# Side-chain edits to a Stefin-3 minibinder

This site on Stefin-3 posed a problem of mixed chemistry. Exposed valine, leucine and isoleucine side chains lay beside glycine-rich loops, which offered mainly backbone, and both acidic and basic residues stood nearby. A binder had to cover the nonpolar surface while accommodating the polar groups around it.

Target sequence: MSQENLKIKGGLSEARPATPEIQMIADKVRPLLEEQTNEKYEKFEAVEYKSQVVAGQNLFIKIDVGNGCFLHMKVFRGLSGEDDLKLKGYQTNKTKTDELTSM

Starting binder, 92 residues: GLNFSYDDIPEDPEFSISDYSSPLEKKYYRYARNVGEHYGLSNKDSVAIVKIFSSKASVLEKYLELRELFKRNGVSDDVMRVVFGIYLEIAQ

Predicted structure:
Amino acid sequence: MSQENLKIKGGLSEARPATPEIQMIADKVRPLLEEQTNEKYEKFEAVEYKSQVVAGQNLFIKIDVGNGCFLHMKVFRGLSGEDDLKLKGYQTNKTKTDELTSM
Amino acid sequence: GLNFSYDDIPEDPEFSISDYSSPLEKKYYRYARNVGEHYGLSNKDSVAIVKIFSSKASVLEKYLELRELFKRNGVSDDVMRVVFGIYLEIAQ
């Protein structure tokens, strides 16, 4: 992993495989996402993410929703002991190979 | 908003939230953890970052110490300045 790549891409990390932590975050945000998209997804699997350092953390998460369909969502995670997660944005109708970008 | 506790995240014995007692120190831990993960810093360096932020050193001294830490990790001065600026926001 190159430090120059992180610097050049506007502060976004390179893509990393989703971890159990990232899946837990995705699951907590899922009800808000389903409400805003008016969808009830049968599959909701985090596959990879990028991060951005702010006063807290921005997470850009690629989600496999099944049938070859993906979505990207931006989640803010705060620094408090009860971290506030905020769904900051999302993009539906993505493919497996669509790159996570700043939203 | 939605609540997510850092207590739900597996802790590293060498860099653990249980080593920090005050609310401000815990914020520095969480921030240092995010920074370390993002830039690939060792746990030893993450502990050092919390020590720098928590110290009674002047703002300038903290800046210079952080700069040296990032320099030995190959992280640019531009990145270090962003990281330090965010620390100042947290410290207010």
């Amino acid at each position: 992993m190159s430090q120059e790549n992180l610097k050049i891409k506007g502060g976004l990390s390179e893509a990393r495989p989703a971890t159990p932590e990232i899946q837990m975050i995705a699951d907590k945000v899922r009800p808000l996402l389903e409400e805003q998209t008016n969808e009830k997804y049968e599959k909701f699997e985090a596959v990879e993410y990028k991060s951005q350092v702010v006063a807290g953390q921005n997470l850009f998460i690629k989600i496999d929703v099944g049938n070859g369909c993906f979505l990207h969502m931006k989640v803010f995670r705060g620094l408090s002991g009860e971290d506030d997660l905020k769904l900051k944005g999302y993009q539906t109708n993505k493919t497996k190979t669509d790159e996570l970008t700043s939203m | 908003g939605l609540n997510f506790s850092y207590d739900d995240i597996p802790e590293d014995p060498e860099f653990s939230i249980s080593d920090y007692s005050s609310p401000l120190e815990k914020k520095y831990y969480r921030y240092a953890r995010n920074v370390g993960e993002h830039y690939g810093l060792s746990n030893k360096d993450s502990v050092a970052i919390v020590k720098i932020f928590s110290s009674k050193a002047s703002v300038l001294e903290k800046y210079l110490e952080l700069r040296e830490l990032f320099k030995r990790n190959g992280v640019s001065d531009d990145v270090m300045r962003v990281v330090f600026g965010i620390y100042l926001e947290i410290a207010q």

All structures, and all effects of edits on binding, were computed rather than measured. Each trial began from the working design, the best one so far.

## Trial 1: L2M

Binder Leu2, in the N-terminal loop, only grazed target Lys28. The L2M variant's predicted binding paralleled that of the working design, and the edit was not kept. Met2 found no lasting partner, so a marginal contact seemed dispensable, although the binder also shifted and lost some polar contacts elsewhere.

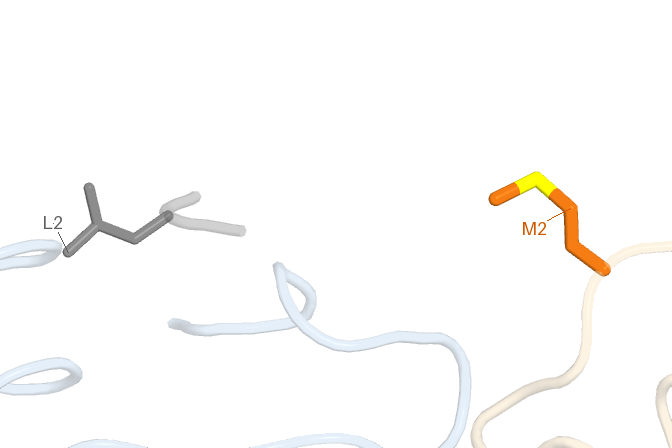
L2M, with the old binder laid onto the new pose, the old side chain gray and the new orange; target residues, blue in close-ups, were too distant to draw. Here and below, any dashes link polar atoms that lie close in one sampled model; only those that persist from model to model count as bonds in the text.

## Trial 2: H38Q/D78W

Binder His38, in helix 1, hydrogen-bonded to target Gly11, Arg16 and Ser51 and lay against Leu12, Ser13 and Val53. Binder Asp78, in helix 4, had no stable contact.

Carrying H38Q/D78W, the binder was predicted to interact more strongly, and both edits were kept. In a shifted pose, Gln38 retained the Gly11 and Ser51 bonds and added one to the Val53 backbone, while helix 4 reached target Ile8. Trp78 had no steady partner. The flexible amide probably suited the exposed backbone, but neither edit was tested alone.

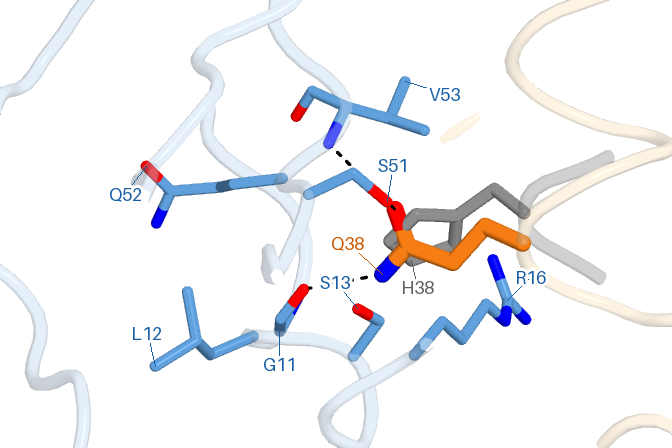
H38Q among target Gly11, Ser13, Arg16, Ser51 and Val53.

## Trial 3: E37R

Binder Glu37, in helix 1, hydrogen-bonded to target Tyr49 and, through its backbone, to Arg16. The E37R change seemed to hurt predicted binding badly and was discarded. The variant could not be placed reliably. A long, positive side chain near Arg16 may have been repelled.

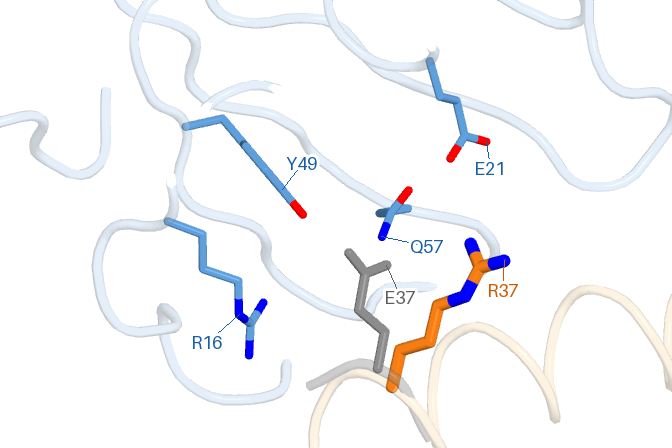
E37R with target Arg16, Glu21, Tyr49 and Gln57.

## Trial 4: G85P

Binder Gly85, in helix 4, lightly brushed target Ile8. For G85P, binding was expected to fall sharply, so glycine stayed. No dependable complex emerged. Proline lacks the backbone NH that a helix needs and may have distorted this one.

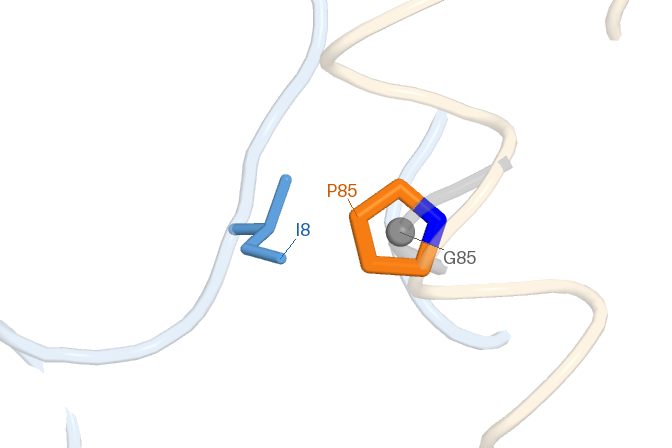
G85P laid onto the earlier design's pose, beside target Ile8.

## Trial 5: Y31F/K71R

Binder Tyr31, in helix 1, rested on target Val53 and Leu79, while binder Lys71, in helix 3, made no regular contact. Y31F/K71R improved modelled binding and became the working design.

Phe31 kept both partners, and Arg71 gained none. Removing a hydroxyl plausibly suited these nonpolar neighbours, though the two edits' effects were not separated. Elsewhere, binder Glu37 lost its hydrogen bonds and came close to target Glu21.

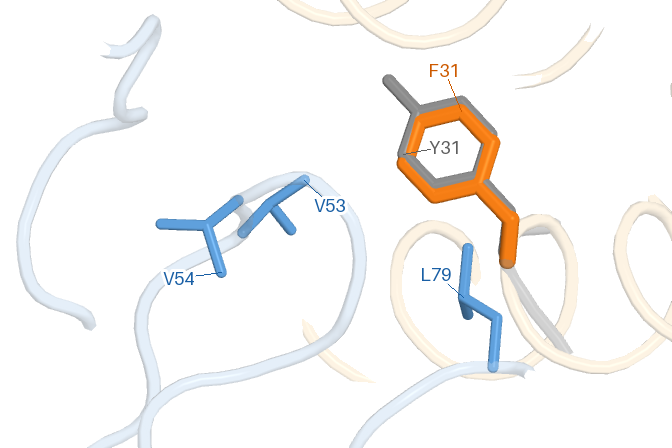
Y31F with target Val53, Val54 and Leu79.

## Trial 6: N34S/I86F

Binder Asn34, in helix 1, touched target Gln57. Binder Ile86, in helix 4, sat against target Ile8, Val53, Val54 and Ala55. The variant's computed binding fell far short of the working design's, and it was dropped. Its placement was uncertain. The ring may have crowded the nonpolar patch, or serine may have been too short.

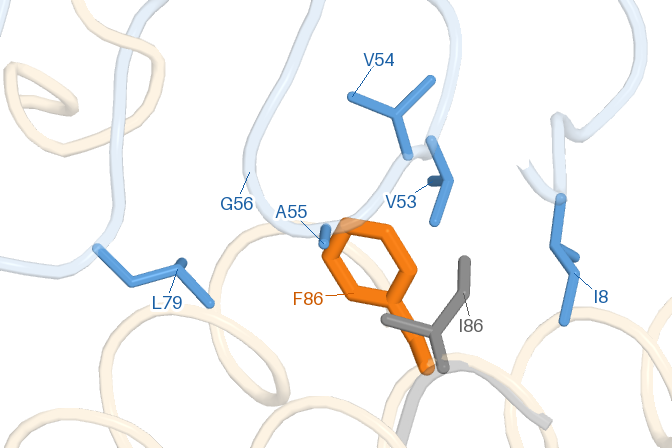
I86F laid onto the earlier design's pose, near target Ile8, Val53, Val54 and Ala55.

## Trial 7: E37Q

Binder Glu37 now faced the like charge of target Glu21. With E37Q, the modelled interaction was stronger, and the edit was carried forward.

Gln37 only skimmed target Arg16 and Glu21. Binder Phe4 gained packing against target Glu21 and Ile25, and binder Ile9 against Glu21, although salt bridges to target Glu82 disappeared. A neutral amide probably relieved repulsion from Glu21 without opposing Arg16, as arginine might have done.

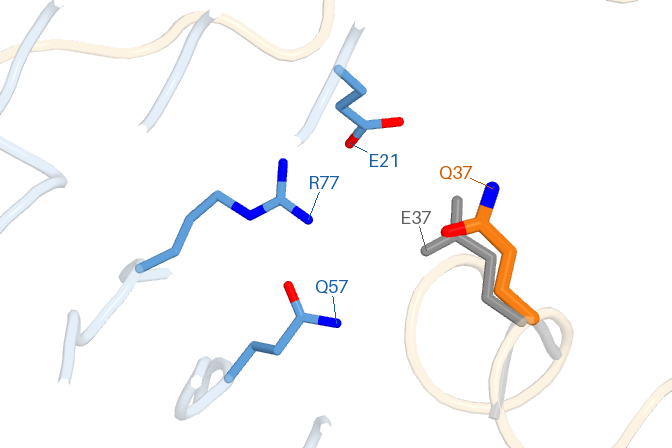
E37Q with target Glu21, Gln57 and Arg77.

## Trial 8: N34H/Q38M

Binder Asn34 leaned on target Gln57, and binder Gln38 hydrogen-bonded to target Gly11, Arg16 and Ser51. The pair appeared very damaging to predicted binding and was rejected.

His34 touched target Gly56, Gln57 and Arg77. Met38 lay against target Ser13, Gln52 and Val53 but lacked the Gly11 and Ser51 bonds. Their loss was a likely cost, though histidine's bulk could also have mattered.

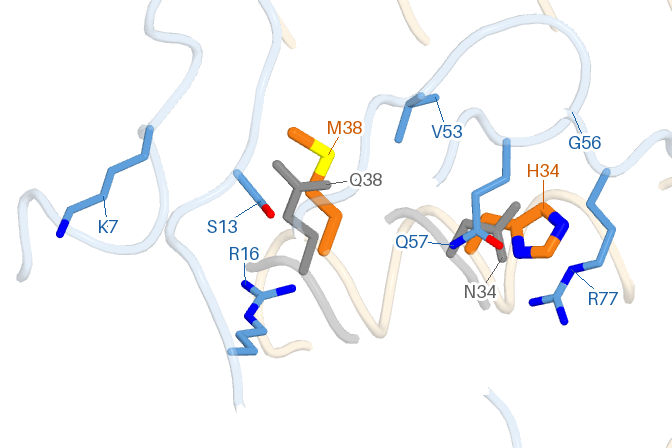
N34H/Q38M with target Ser13, Arg16, Val53, Gly56, Gln57 and Arg77.

## Trial 9: N34Y/E89N

Binder Asn34 contacted target Gln57, while binder Glu89, in helix 4, just reached target Ala55. Binding was expected to drop steeply with N34Y/E89N, and neither edit was kept. There was no trustworthy pose to explain this, although tyrosine may have been too large for position 34.

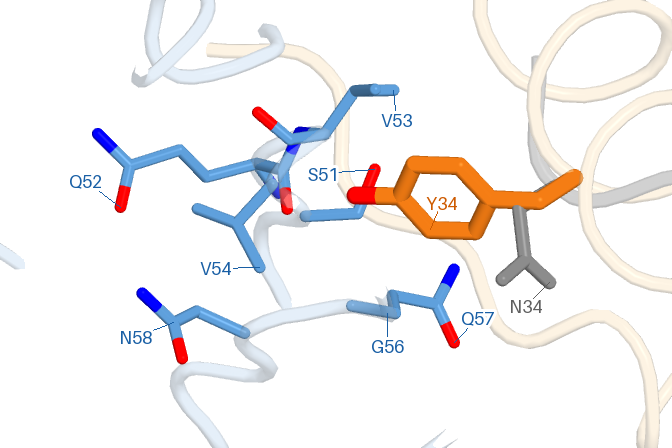
N34Y laid onto the earlier design's pose, near target Val53, Gly56 and Gln57.

## Trial 10: Y6F

Binder Tyr6, in the N-terminal loop, lay against target Arg77 and hydrogen-bonded to it. Y6F reduced computed binding, so tyrosine stayed. Phe6 held no stable contact, and binder Phe4 lost some packing. The hydroxyl probably helped tether the loop to this polar partner.

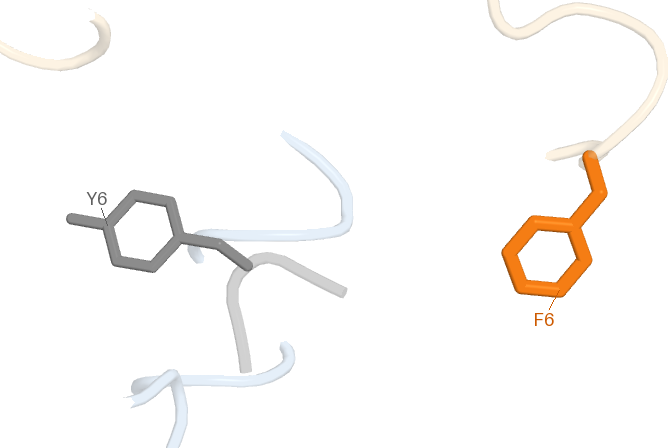
Y6F, with the old binder laid onto the new pose and no target residue near enough to draw.

## Trial 11: R30N/I86Y

Binder Arg30, in helix 1, pressed against target Leu79 and hydrogen-bonded to its backbone. Binder Ile86 covered target Ile8 and Val53 through Ala55. In predicted binding, the variant greatly underperformed the working design and was set aside. No reliable arrangement was found. Asparagine may have fallen short of Leu79, or tyrosine may have fitted the nonpolar patch poorly.

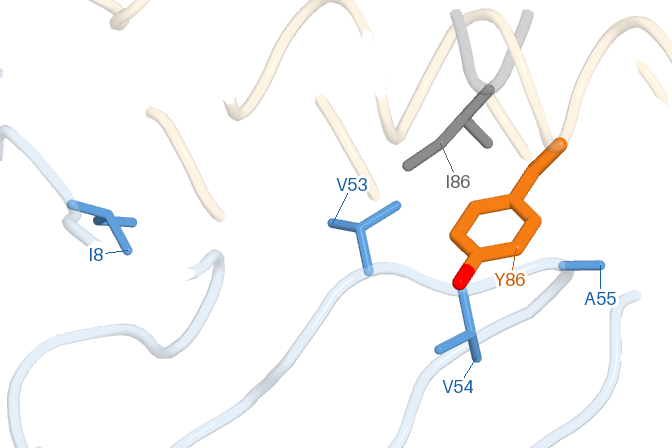
I86Y with target Ile8, Val53, Val54 and Ala55.

## Trial 12: F4V/E89D

Binder Phe4, in the N-terminal loop, nestled among target Glu21, Met24, Ile25, Arg77 and Leu85. Binder Glu89 grazed target Ala55. Carrying F4V/E89D, the binder formed a much weaker predicted interaction, and the pair was dropped. Neither new residue held a contact. Valine probably could not fill the ring's space, though E89D may have contributed.

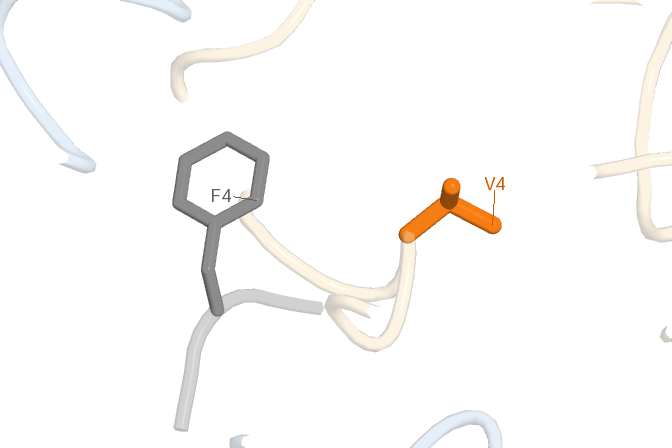
F4V, with the old binder laid onto the new pose and no target residue within drawing range.

## Trial 13: F4L/N34E

Binder Phe4 occupied the patch around target Met24 and Ile25, and binder Asn34 met target Gln57. These changes seemed to hurt modelled binding severely and were not retained. Leu4 merely brushed target Lys28, while Glu34 kept Gln57 and formed a salt bridge with target Arg77. That bridge apparently could not offset the lost aromatic packing, or burying the charge carried its own cost.

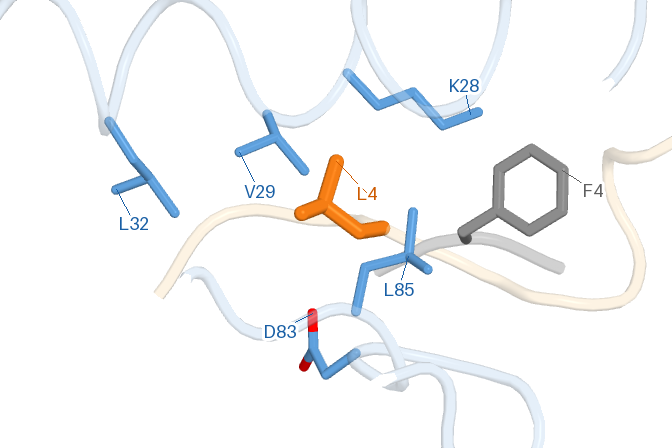
F4L, with the old binder laid onto the new pose, near target Lys28, Val29, Leu32 and Leu85.

## Trial 14: Q38E

Binder Gln38 hydrogen-bonded to the target's Gly11 backbone, Arg16 and Ser51. For Q38E, binding was expected to fall, and glutamine stayed. Glu38 kept the Ser51 bond and formed a salt bridge with Arg16, but lost Gly11. Unlike an amide, a carboxylate cannot donate a hydrogen bond to a backbone carbonyl, which may have outweighed the charge pairing.

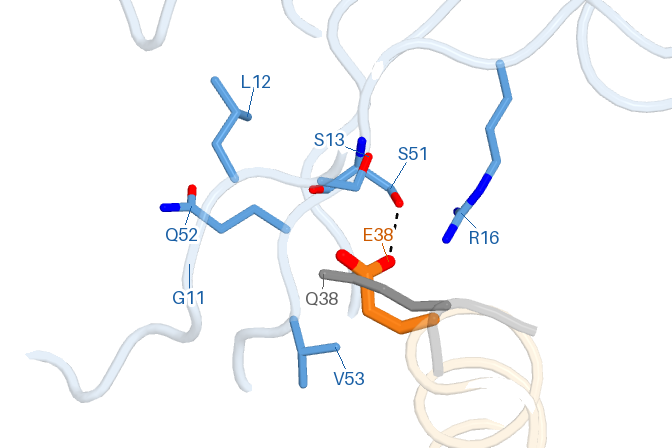
Q38E among target Gly11, Arg16, Ser51 and Val53.

## Trial 15: K27L/V82A

Binder Lys27, in helix 1, lay along target Leu79 and Ser80, and binder Val82, in helix 4, touched target Ile8. K27L/V82A greatly reduced predicted binding and was discarded. Leu27 kept only Leu79, Ala82 lost Ile8, and the binder shifted. Either shorter side chain may have removed a support for the pose.

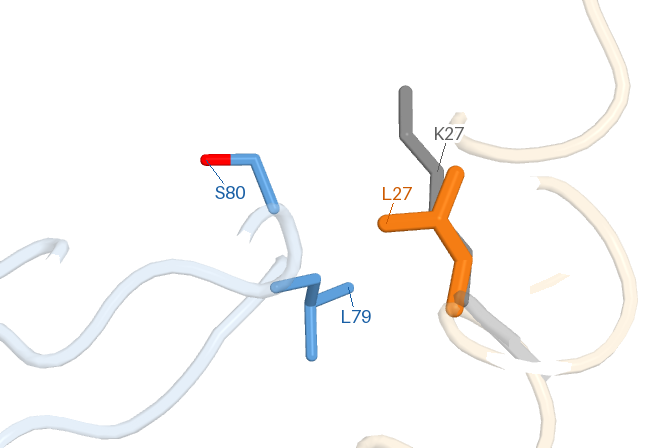
K27L beside target Leu79 and Ser80.

## Trial 16: L2I/I86Y

Binder Leu2 by now formed backbone-to-backbone hydrogen bonds with target Asp84 and Leu85 and rested against Leu85. Binder Ile86 still covered target Ile8 and Val53 through Ala55.

The variant's computed binding trailed the working design's by a wide margin, and it was rejected. In a shifted pose, Ile2 came away from the target and Tyr86 retained only Val54 and Ala55. Isoleucine's branching may have disturbed the backbone pairing, and tyrosine again may have been too bulky.

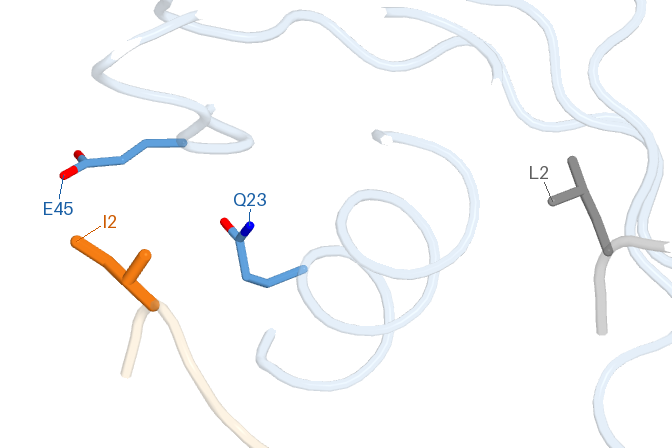
L2I, with the old binder laid onto the new pose, near target Gln23 and Glu45.

## Trial 17: N3I/W78A

Binder Asn3, in the N-terminal loop, touched target Glu82 and hydrogen-bonded through its backbone to Lys28. Binder Trp78 had settled against target Gly10 and Gly11. N3I/W78A seemed to hurt predicted binding and was not kept. Ile3 only skimmed Lys28, and Ala78 had no lasting contact. Losing either the loop's hydrogen bond or the flat ring over the glycines could have been responsible.

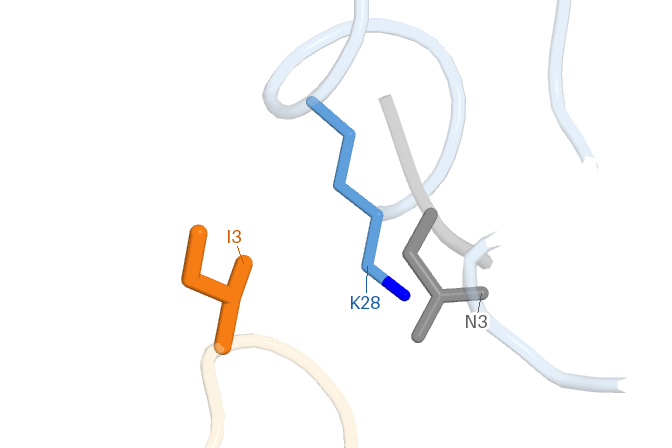
N3I, with the old binder laid onto the new pose, near target Lys28.

## Final design: Y31F/E37Q/H38Q/K71R/D78W

The best design came from trial 7. It was predicted to bind far better than the start, with a confidently modelled interface.

Final sequence: GLNFSYDDIPEDPEFSISDYSSPLEKKYYRFARNVGQQYGLSNKDSVAIVKIFSSKASVLEKYLELRELFRRNGVSDWVMRVVFGIYLEIAQ

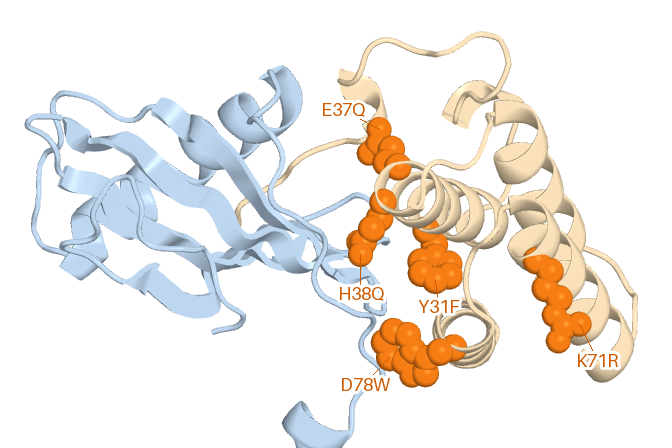
The final complex, with the target pale blue, the binder pale orange and side chains differing from the start as orange spheres.

## What Stefin-3 wanted from a binder

The predictions favored nonpolar cover for target Ile8, Val53 through Ala55, and Leu79, supplied by binder Phe31, Val35, Val82, Ile86 and Ile90. The binder's long Lys27 and Arg30 also lay against Leu79, and its Trp78 covered the target's Gly10 and Gly11. In the binder's N-terminal loop, the favored arrangement combined backbone pairing at Leu2, an aromatic ring at position 4 and the hydroxyl of Tyr6. Neutral amides fared best at binder positions 34, 37 and 38.

Single edits argued against a charge at binder position 37 or 38, proline at 85 and phenylalanine at 6. Paired edits argued, less certainly, against aromatics at 86, replacing Asn34, and smaller residues at 4, 27, 30, 78 or 82. A new salt bridge did not rescue predicted binding when existing packing or hydrogen bonds were lost.